User: The target is the ribosomal protein S18 acetylase RimI-like enzyme from an unclassified Phyllobacterium.

Target sequence: MCNSEITADDTNQPAAIFSIRSLEDSDFDQIAQMNKELIEDEGHTNPMNLAELKERLHHFVSRDGWTVDVFTSNLVIIGYATYRLEANISKINDTTIHIRQFYIARSQRGKGMGRRPYRLLIESQQQAPKRILIEVLESNPGGKAFWSRIGFTPYAMSMETCL

Starting minibinder: MSSAEDDARRALERLRRELARRYTNVEVSVSEDDFGSSSSGRPAYIVRARYTDRAGRRYVAEAPDGPDSENLLFLAALVLAALLRRR

Computed backbone of the complex, before any changes:
């Protein structure tokens, strides 16, 4: 799931040191809270509480093969991404990054603020990816706008029916 | 070549050496910052460091150039201080 639209521009923001690092055990409570905020931003009706979201985060990392990286500004966590490297069956040396979640804290949003964490994610990879996949919910037009501005275009559509 | 450019080059090498005392796979670079803006019309720059800790965890950090690009020494020192002093 992808982050909401970047809206505010603060031309007086001080210079900051930005970083990306691996998730640590001490981060789980804060990342679970950000996941709850992401769900809210996406307009999703997911009823999970914080404890359930934290348990799911543990399963993402330990069971489901997801990598979780944390974005910081001046060593304060400002967001996170959940992603997985996937081999391209058709091109043996090509890699695809599947970004499942990408979140920037609401207090940090402004012109270009989401794009810098995105660049940090790409720069942190051991080899340059050939392809990046994201999924954006229909209830999240802000996320769609964000990824479109970065250069993403629709690739496929997931459709559902409830019985 | 200006003395400011020589100072910046030396600051970047110092940053690389300081990081290498505690980390492996250290790479330090400067590039134009697509996200920065400059009211003076000159390019905005960033200092970027990539490095790995002893547990094998990878890090990437960026420090955008301030309003004065001749302060690369200060920016390099700030990146080092911020990354090495937090727990």
């Amino acid at each position: 799931m992808c982050n909401s639209e970047i809206t505010a521009d603060d031309t007086n923001q001080p210079a900051a040191i930005f970083s990306i690092r691996s998730l640590e055990d001490s981060d789980f409570d804060q990342i679970a809270q950000m996941n709850k905020e992401l769900i809210e931003d996406e307009g999703h009706t997911n009823p999970m509480n914080l404890a359930e979201l934290k348990e799911r985060l543990h399963h993402f990392v330990s069971r489901d093969g997801w990598t979780v990286d944390v974005f910081t500004s001046n060593l304060v966590i400002i967001g996170y991404a959940t992603y997985r490297l996937e081999a391209n069956i058709s091109k043996i040396n090509d890699t695809t990054i599947h970004i499942r979640q990408f979140y920037i804290a609401r207090s940090q949003r402004g012109k270009g603020m989401g794009r810098r964490p995105y660049r940090l994610l790409i720069e942190s990879q051991q080899q340059a990816p050939k392809r990046i996949l994201i999924e954006v919910l229909e209830s999240n037009p802000g996320g769609k706008a964000f990824w479109s501005r970065i250069g993403f275009t629709p690739y496929a559509m997931s459709m559902e029916t409830c019985l | 070549m200006s003395s400011a450019e020589d100072d910046a080059r030396r600051a970047l090498e110092r940053l690389r050496r300081e990081l290498a005392r505690r980390y492996t796979n250290v790479e330090v670079s400067v590039s134009e910052d697509d996200f920065g803006s400059s009211s003076s019309g000159r390019p905005a720059y960033i200092v970027r460091a990539r490095y790995t800790d002893r547990a094998g965890r990878r890090y990437v950090a960026e420090a955008p150039d301030g309003p004065d690009s001749e302060n690369l020494l200060f920016l390099a020192a700030l990146v080092l201080a911020a990354l090495l002093r937090r727990r």

Advisor: All structures and binding effects here are computed, not measured.

User: What happens with the binder mutations Phe35 to Glu and Val47 to Ile?

Advisor: Phe35, in a loop, rests against the target's Arg115, Arg116 and Arg119, while Val47 in strand 2 has no stable contact. The predicted effect is negative, and the starting design remains the current lead. No reliable binding pose emerges. Glutamate complements arginine's charge but may be a poor substitute for a broad, flat ring, though Ile47 could also contribute.

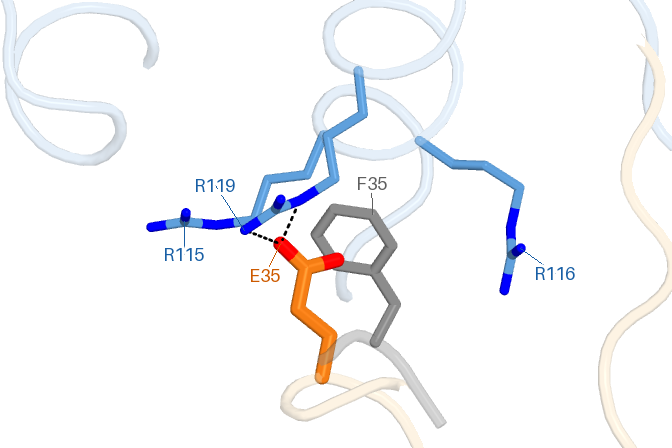
Phe35 to Glu beside the target's Arg115, Arg116 and Arg119, with the old side chain gray, the new one orange and target residues blue. Dashes in these pictures mark polar contacts in a single prediction; the text follows the consensus of the predictions, so the two can differ.

User: How about Asp33 to Met with Glu62 to Lys?

Advisor: Both form salt bridges with the target's Arg116 and Arg119. Glu62, in strand 3, also touches target Leu120 and pairs its backbone with Phe18. The prediction is strongly negative, with no dependable pose. Removing these acids and adding a positive charge probably makes the arginine patch repel the binder.

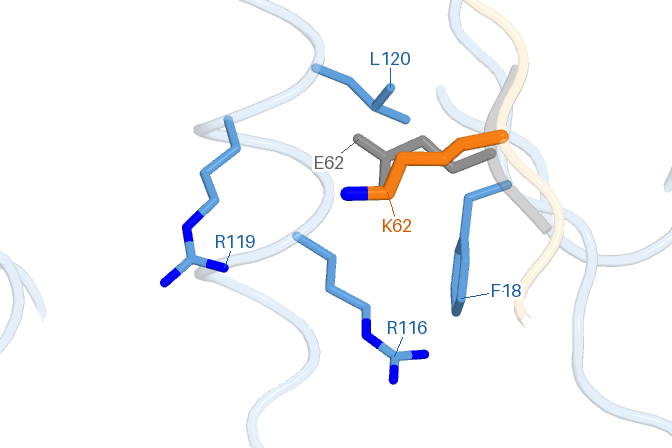
Glu62 to Lys near the target's Phe18, Arg116, Arg119 and Leu120.

User: And Arg50 to Lys with Glu62 to Tyr?

Advisor: Arg50, in strand 2, hydrogen-bonds to the target's backbone at Glu123 and Gln125, and Glu62 bridges to the arginines. Together the mutations have a large negative predicted effect, leaving the binder's placement uncertain. Lysine offers fewer hydrogen-bonding options than arginine, and tyrosine replaces charge with bulk; either could be responsible.

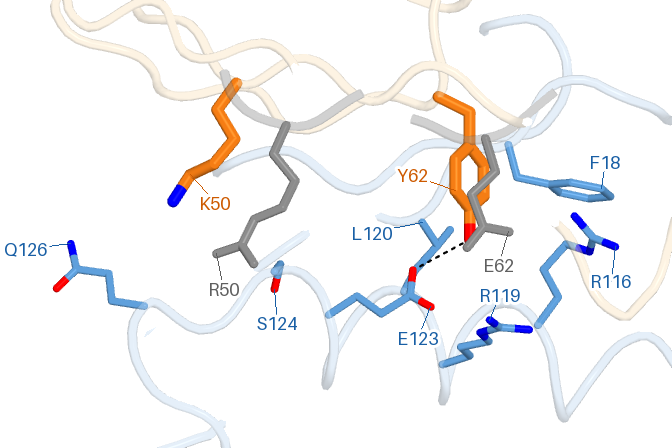
Glu62 to Tyr and Arg50 to Lys, with target residues including Arg116, Arg119 and Glu123.

User: What do Tyr59 to His and Leu83 to Ala do?

Advisor: Tyr59, in strand 3, lies against the target's Arg21; Leu83, in helix 2, makes no lasting contact. The predicted effect is positive, so this candidate becomes the current lead. His59 keeps the Arg21 contact, and Ala83 stays off the target. Binder Arg58 gains a hydrogen bond to target Tyr83, and binder Arg85 replaces Arg86 against target Leu75. The smaller side chains may let the helix settle differently, but their contributions cannot be separated.

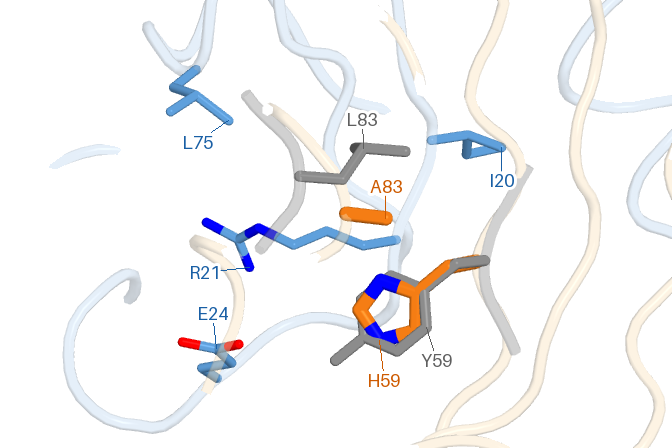
Tyr59 to His and Leu83 to Ala, with the target's Ile20, Arg21, Glu24 and Leu75.

User: What if that lead takes Arg48 to His and Arg85 to Gln?

Advisor: Arg48, in strand 2, packs against the target's Glu123, though close to the like-charged Arg119. Arg85 touches target Leu75. This comes out strongly negative in the predictions, and no convincing complex forms. Any relief from repulsion may be outweighed by losing the reach and charge that suit Glu123, or the contact with Leu75.

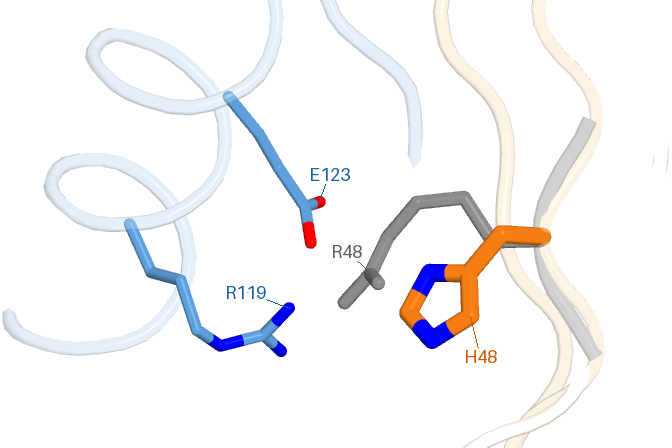
Arg48 to His beside the target's Arg119 and Glu123.

User: How does Arg48 to Lys fare alongside Glu62 to Ile?

Advisor: Arg48 leans on the target's Glu123, while Glu62 bridges to Arg116 and Arg119 and packs against Arg116 and Leu120. The predicted effect is heavily negative, with no trustworthy pose. Lysine preserves the charge at 48, so suspicion falls on the missing acid at 62, although arginine's shape may matter too.

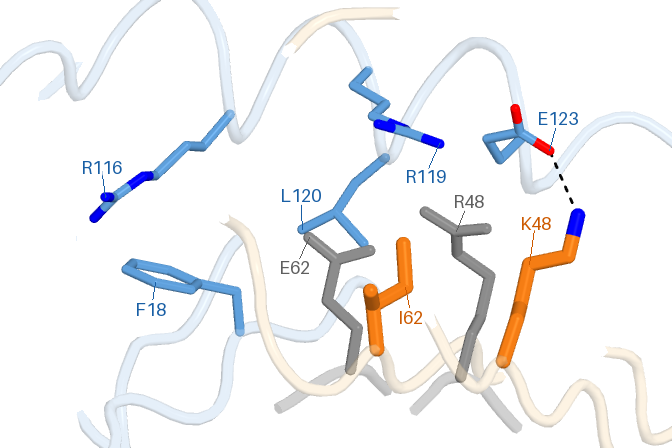
Glu62 to Ile and Arg48 to Lys among the target's Phe18, Arg116, Arg119, Leu120 and Glu123.

User: What about Ile46 to Leu with Phe74 to His?

Advisor: Ile46, in strand 2, grazes the target's Arg116 and Arg119, and Phe74, in helix 2, brushes its Ala15. The pair has a positive predicted effect and joins the current lead. Leu46 touches the arginines just as lightly, and His74 has no regular contact. Binder Arg58 trades its hydrogen bond with target Tyr83 for packing against Gln126. These small shifts do not explain the gain.

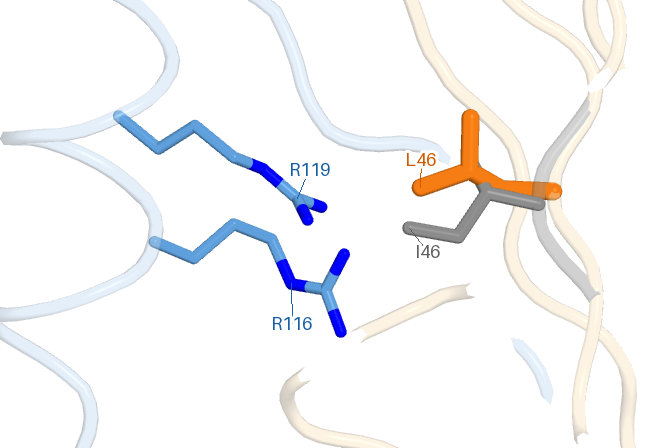
Ile46 to Leu near the target's Arg116 and Arg119.

User: And Glu62 to Met with Leu78 to Ile?

Advisor: Glu62 still holds its salt bridges and its contacts with the target's Phe18 and Leu120. Leu78, in helix 2, only skims target Ile17. The computed effect is sharply negative, and the binder finds no settled position. Methionine has roughly glutamate's reach without its charge, suggesting that charge matters here, though the branched Ile78 could also strain the helix.

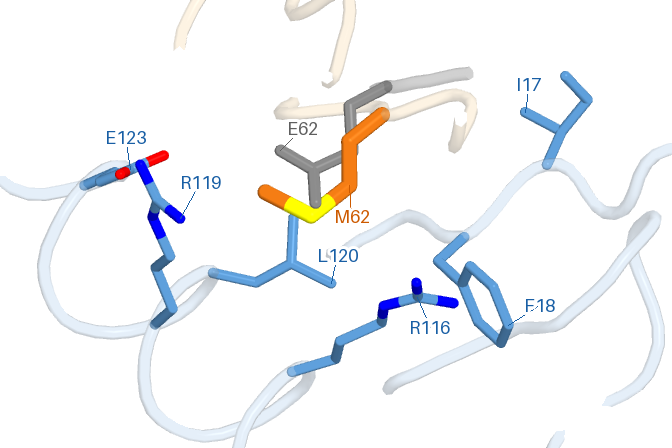
Glu62 to Met, with target residues including Phe18, Arg116, Arg119 and Leu120.

User: What comes of Glu32 to Met and Val60 to Trp?

Advisor: Glu32, in strand 1, is in faint contact with the target's Arg119. Val60, in strand 3, pairs its backbone with target Ile20 and nestles against Ile20, Leu120, Glu123 and Ser124. Here the prediction is negative. Trp60 keeps the backbone pairing but loses Leu120, Met32 makes no consistent contact, and binder Leu78 now packs against target Ile17. Tryptophan may be too large for valine's niche, and losing an acid near Arg119 may add to the cost.

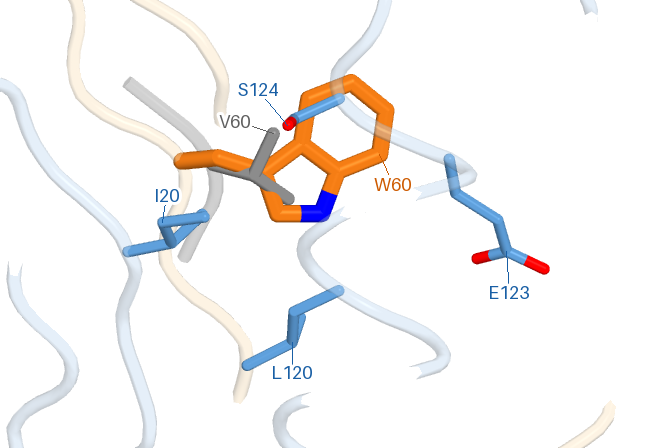
Val60 to Trp against the target's Ile20, Leu120, Glu123 and Ser124.

User: Suppose Phe35 to Glu is paired with Ala61 to Gln?

Advisor: Phe35 covers the target's Arg115, Arg116 and Arg119, while Ala61, in strand 3, lightly meets its Ile17, Phe18 and Ser19. The predicted effect is negative. Glu35 retains Arg115 and Arg116 but loses Arg119, and forms no salt bridge. Gln61 adds no firmer contact, although binder Leu78 packs against Ile17. Both candidates with Glu35 do worse, which points toward the missing ring.

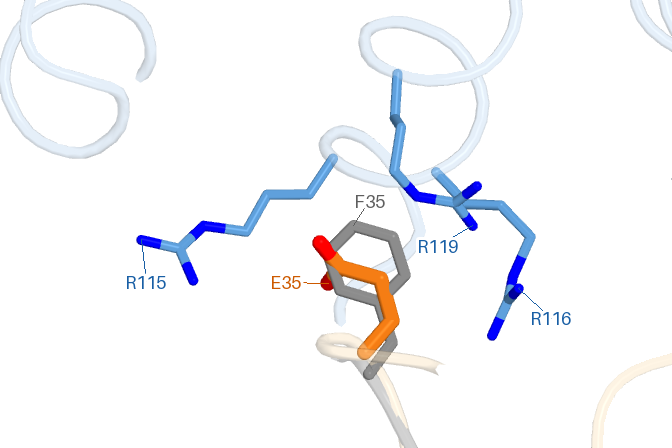
Phe35 to Glu with the target's Arg115, Arg116 and Arg119.

User: What about Phe35 to Asp with Leu46 to Ala?

Advisor: Phe35 lies across the same target arginines, and Leu46 just reaches Arg116 and Arg119. A large negative effect is predicted. Neither new residue keeps a stable contact with the target. Shortening both side chains probably leaves the arginines uncovered, and aspartate's charge does not appear to compensate.

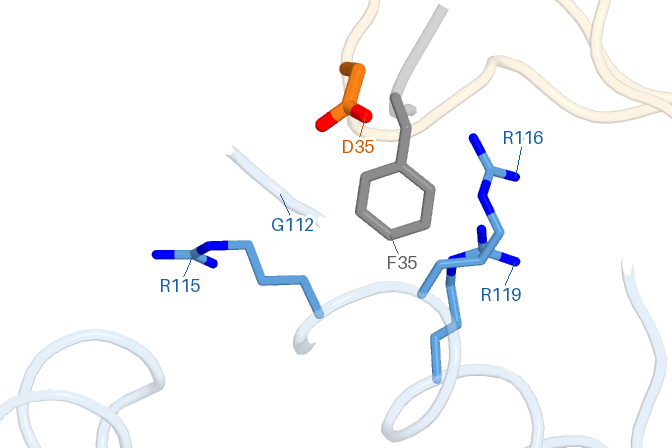
Phe35 to Asp near the target's Gly112, Arg115, Arg116 and Arg119.

User: And Phe35 to Arg with Ala63 to Gly?

Advisor: Phe35 packs against the arginine patch; Ala63, in strand 3, grazes the target's Ala16 and Ile17. The modelled effect is strongly negative. Arg35 sits near the like-charged target Arg116, while Gly63 keeps its light contacts. Binder Asp33 loses its bridge to Arg119, Pro64 leaves Phe18 and Arg116, and Glu62 approaches the target's acidic Glu123. Repulsion and a looser strand may both be shifting the binder.

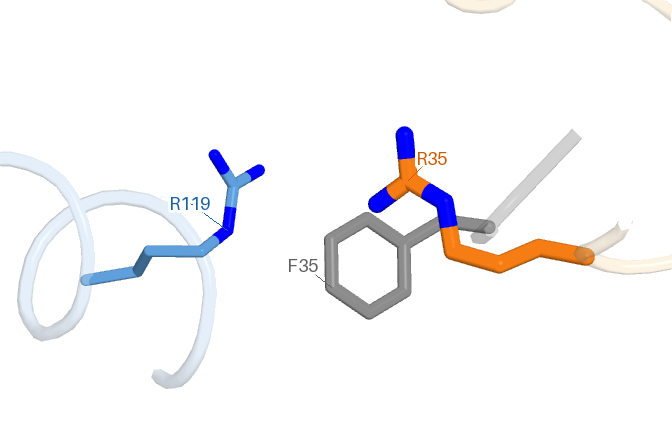
Phe35 to Arg beside the target's Arg119, with the old binder laid onto the new pose.

User: How do Asp34 to Tyr and Glu62 to Lys do?

Advisor: Asp34, in the loop, has a marginal contact with the target's Arg119, and Glu62 bridges to Arg116 and Arg119. For this pair the prediction is very negative, with no credible pose. As in the earlier Lys62 candidate, acids give way to a positive charge facing arginines, so repulsion is a likely cause.

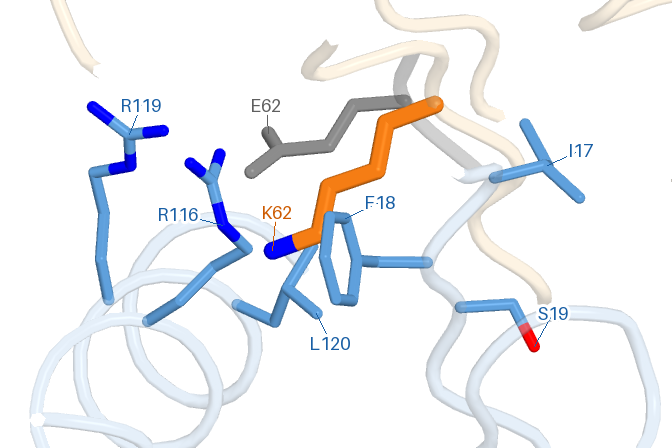
Glu62 to Lys near the target's Phe18, Arg116, Arg119 and Leu120, with the variant laid onto the earlier design's pose.

User: What happens with Ala61 to Leu and Glu62 to Asp?

Advisor: Ala61 brushes the target's Ile17, Phe18 and Ser19. Glu62 has its backbone bond to Phe18, its salt bridges and its Leu120 contact. The predicted effect is positive, and both mutations enter the current lead. Leu61 packs against Ile17 and Ser19, and binder Arg58 leaves Gln126 and gains backbone hydrogen bonding with target Ser22, extending the strand pairing. Asp62 keeps only the Phe18 bond, and binder Asp33 loses its bridge to Arg119. Bridges from position 62 thus seem dispensable here; a nearby negative charge may suffice, with better strand packing possibly supplying the gain.

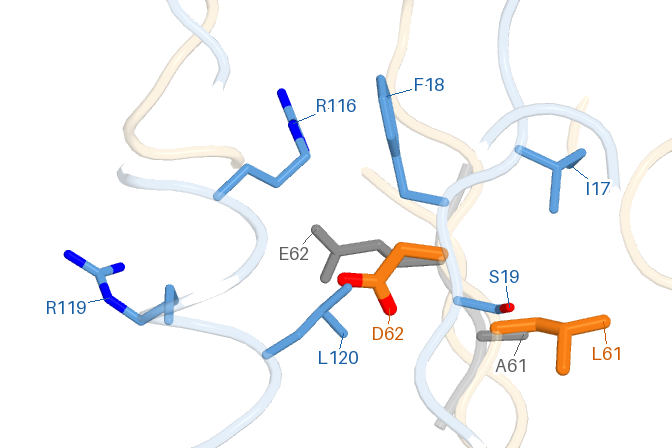
Glu62 to Asp and Ala61 to Leu, with the target's Ile17, Phe18, Ser19, Arg116, Arg119 and Leu120.

User: What about Ser69 to Asn with Val79 to Tyr?

Advisor: Ser69, in a loop, skims the target's Ala15, and Val79, in helix 2, skims its Ile17. The computed effect is large and negative. Neither replacement holds a target contact. Binder Arg58 loses its bonds to Ser22 and Ala82 comes off Ile17. Binder Arg50 gains a bridge to Glu123 and Asp62 touches Leu120, but Arg48 nears the like-charged Arg119. The bulky tyrosine may displace the helix and tilt the binder.

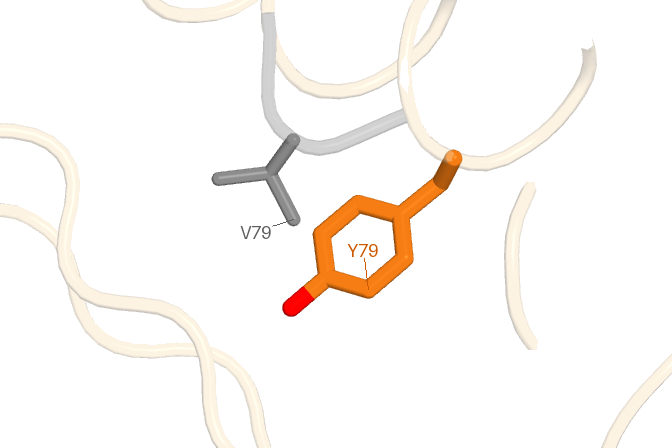
Val79 to Tyr, with the old binder laid onto the new pose and no target residue close enough to draw.

User: And Arg48 to Leu with Arg86 to Lys?

Advisor: Arg48 now packs against the target's Glu123 and forms a salt bridge with it. Arg86 bridges to target Glu24, near the like-charged Arg21. The prediction is strongly negative, and no reliable pose results. Since lysine keeps the charge at 86, losing the Glu123 bridge seems the likelier cause, though this is not isolated.

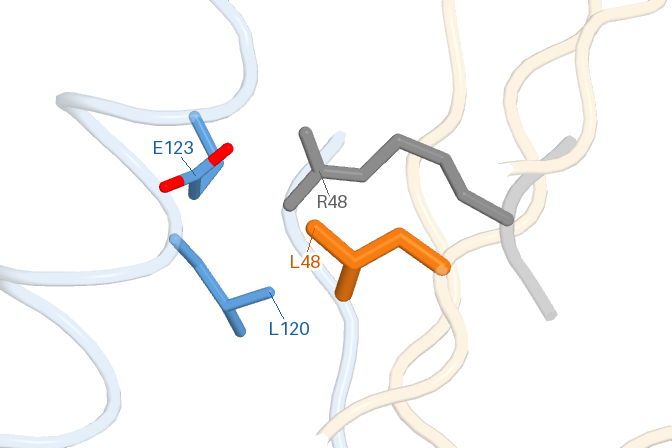
Arg48 to Leu beside the target's Leu120 and Glu123.

User: Which design is best overall?

Advisor: The candidate that adds Ala61 to Leu and Glu62 to Asp, on top of Tyr59 to His, Leu83 to Ala, Ile46 to Leu and Phe74 to His. Its predicted effect relative to the start is strongly positive, and its interface is modelled with confidence.

Final sequence: MSSAEDDARRALERLRRELARRYTNVEVSVSEDDFGSSSSGRPAYLVRARYTDRAGRRHVLDAPDGPDSENLLHLAALVLAAALRRR

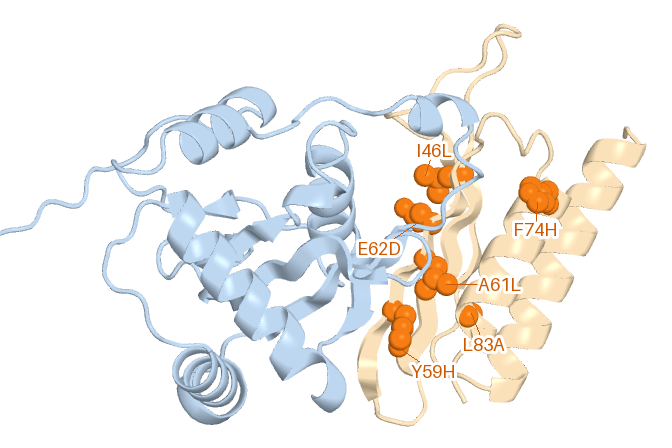
The final complex, with the target pale blue, the binder pale orange and side chains that differ from the start as orange spheres.

User: What does this target want from a binder?

Advisor: The predictions favor a strand running along the target's own, with binder Arg58, Val60 and Asp62 pairing backbones with target Ser22, Ile20 and Phe18. Position 60 suits a compact hydrophobic residue against Ile20 and Leu120. At 61, leucine packs against target Ile17, as do binder Leu78 and Ala82.

Around the target's Arg115, Arg116 and Arg119, they favor an aromatic ring at binder position 35 and acids at 33, 34 and 62. Binder arginines serve the flanks: 48 and 50 at target Glu123, and 57 and 86 at Glu24.

They disfavor neutral or positive residues at 62, charged residues at 35, replacing Arg48, and bulky rings at 60 or 79. Because the mutations come in pairs, the repeated patterns at 35, 48 and 62 deserve more weight than any single result.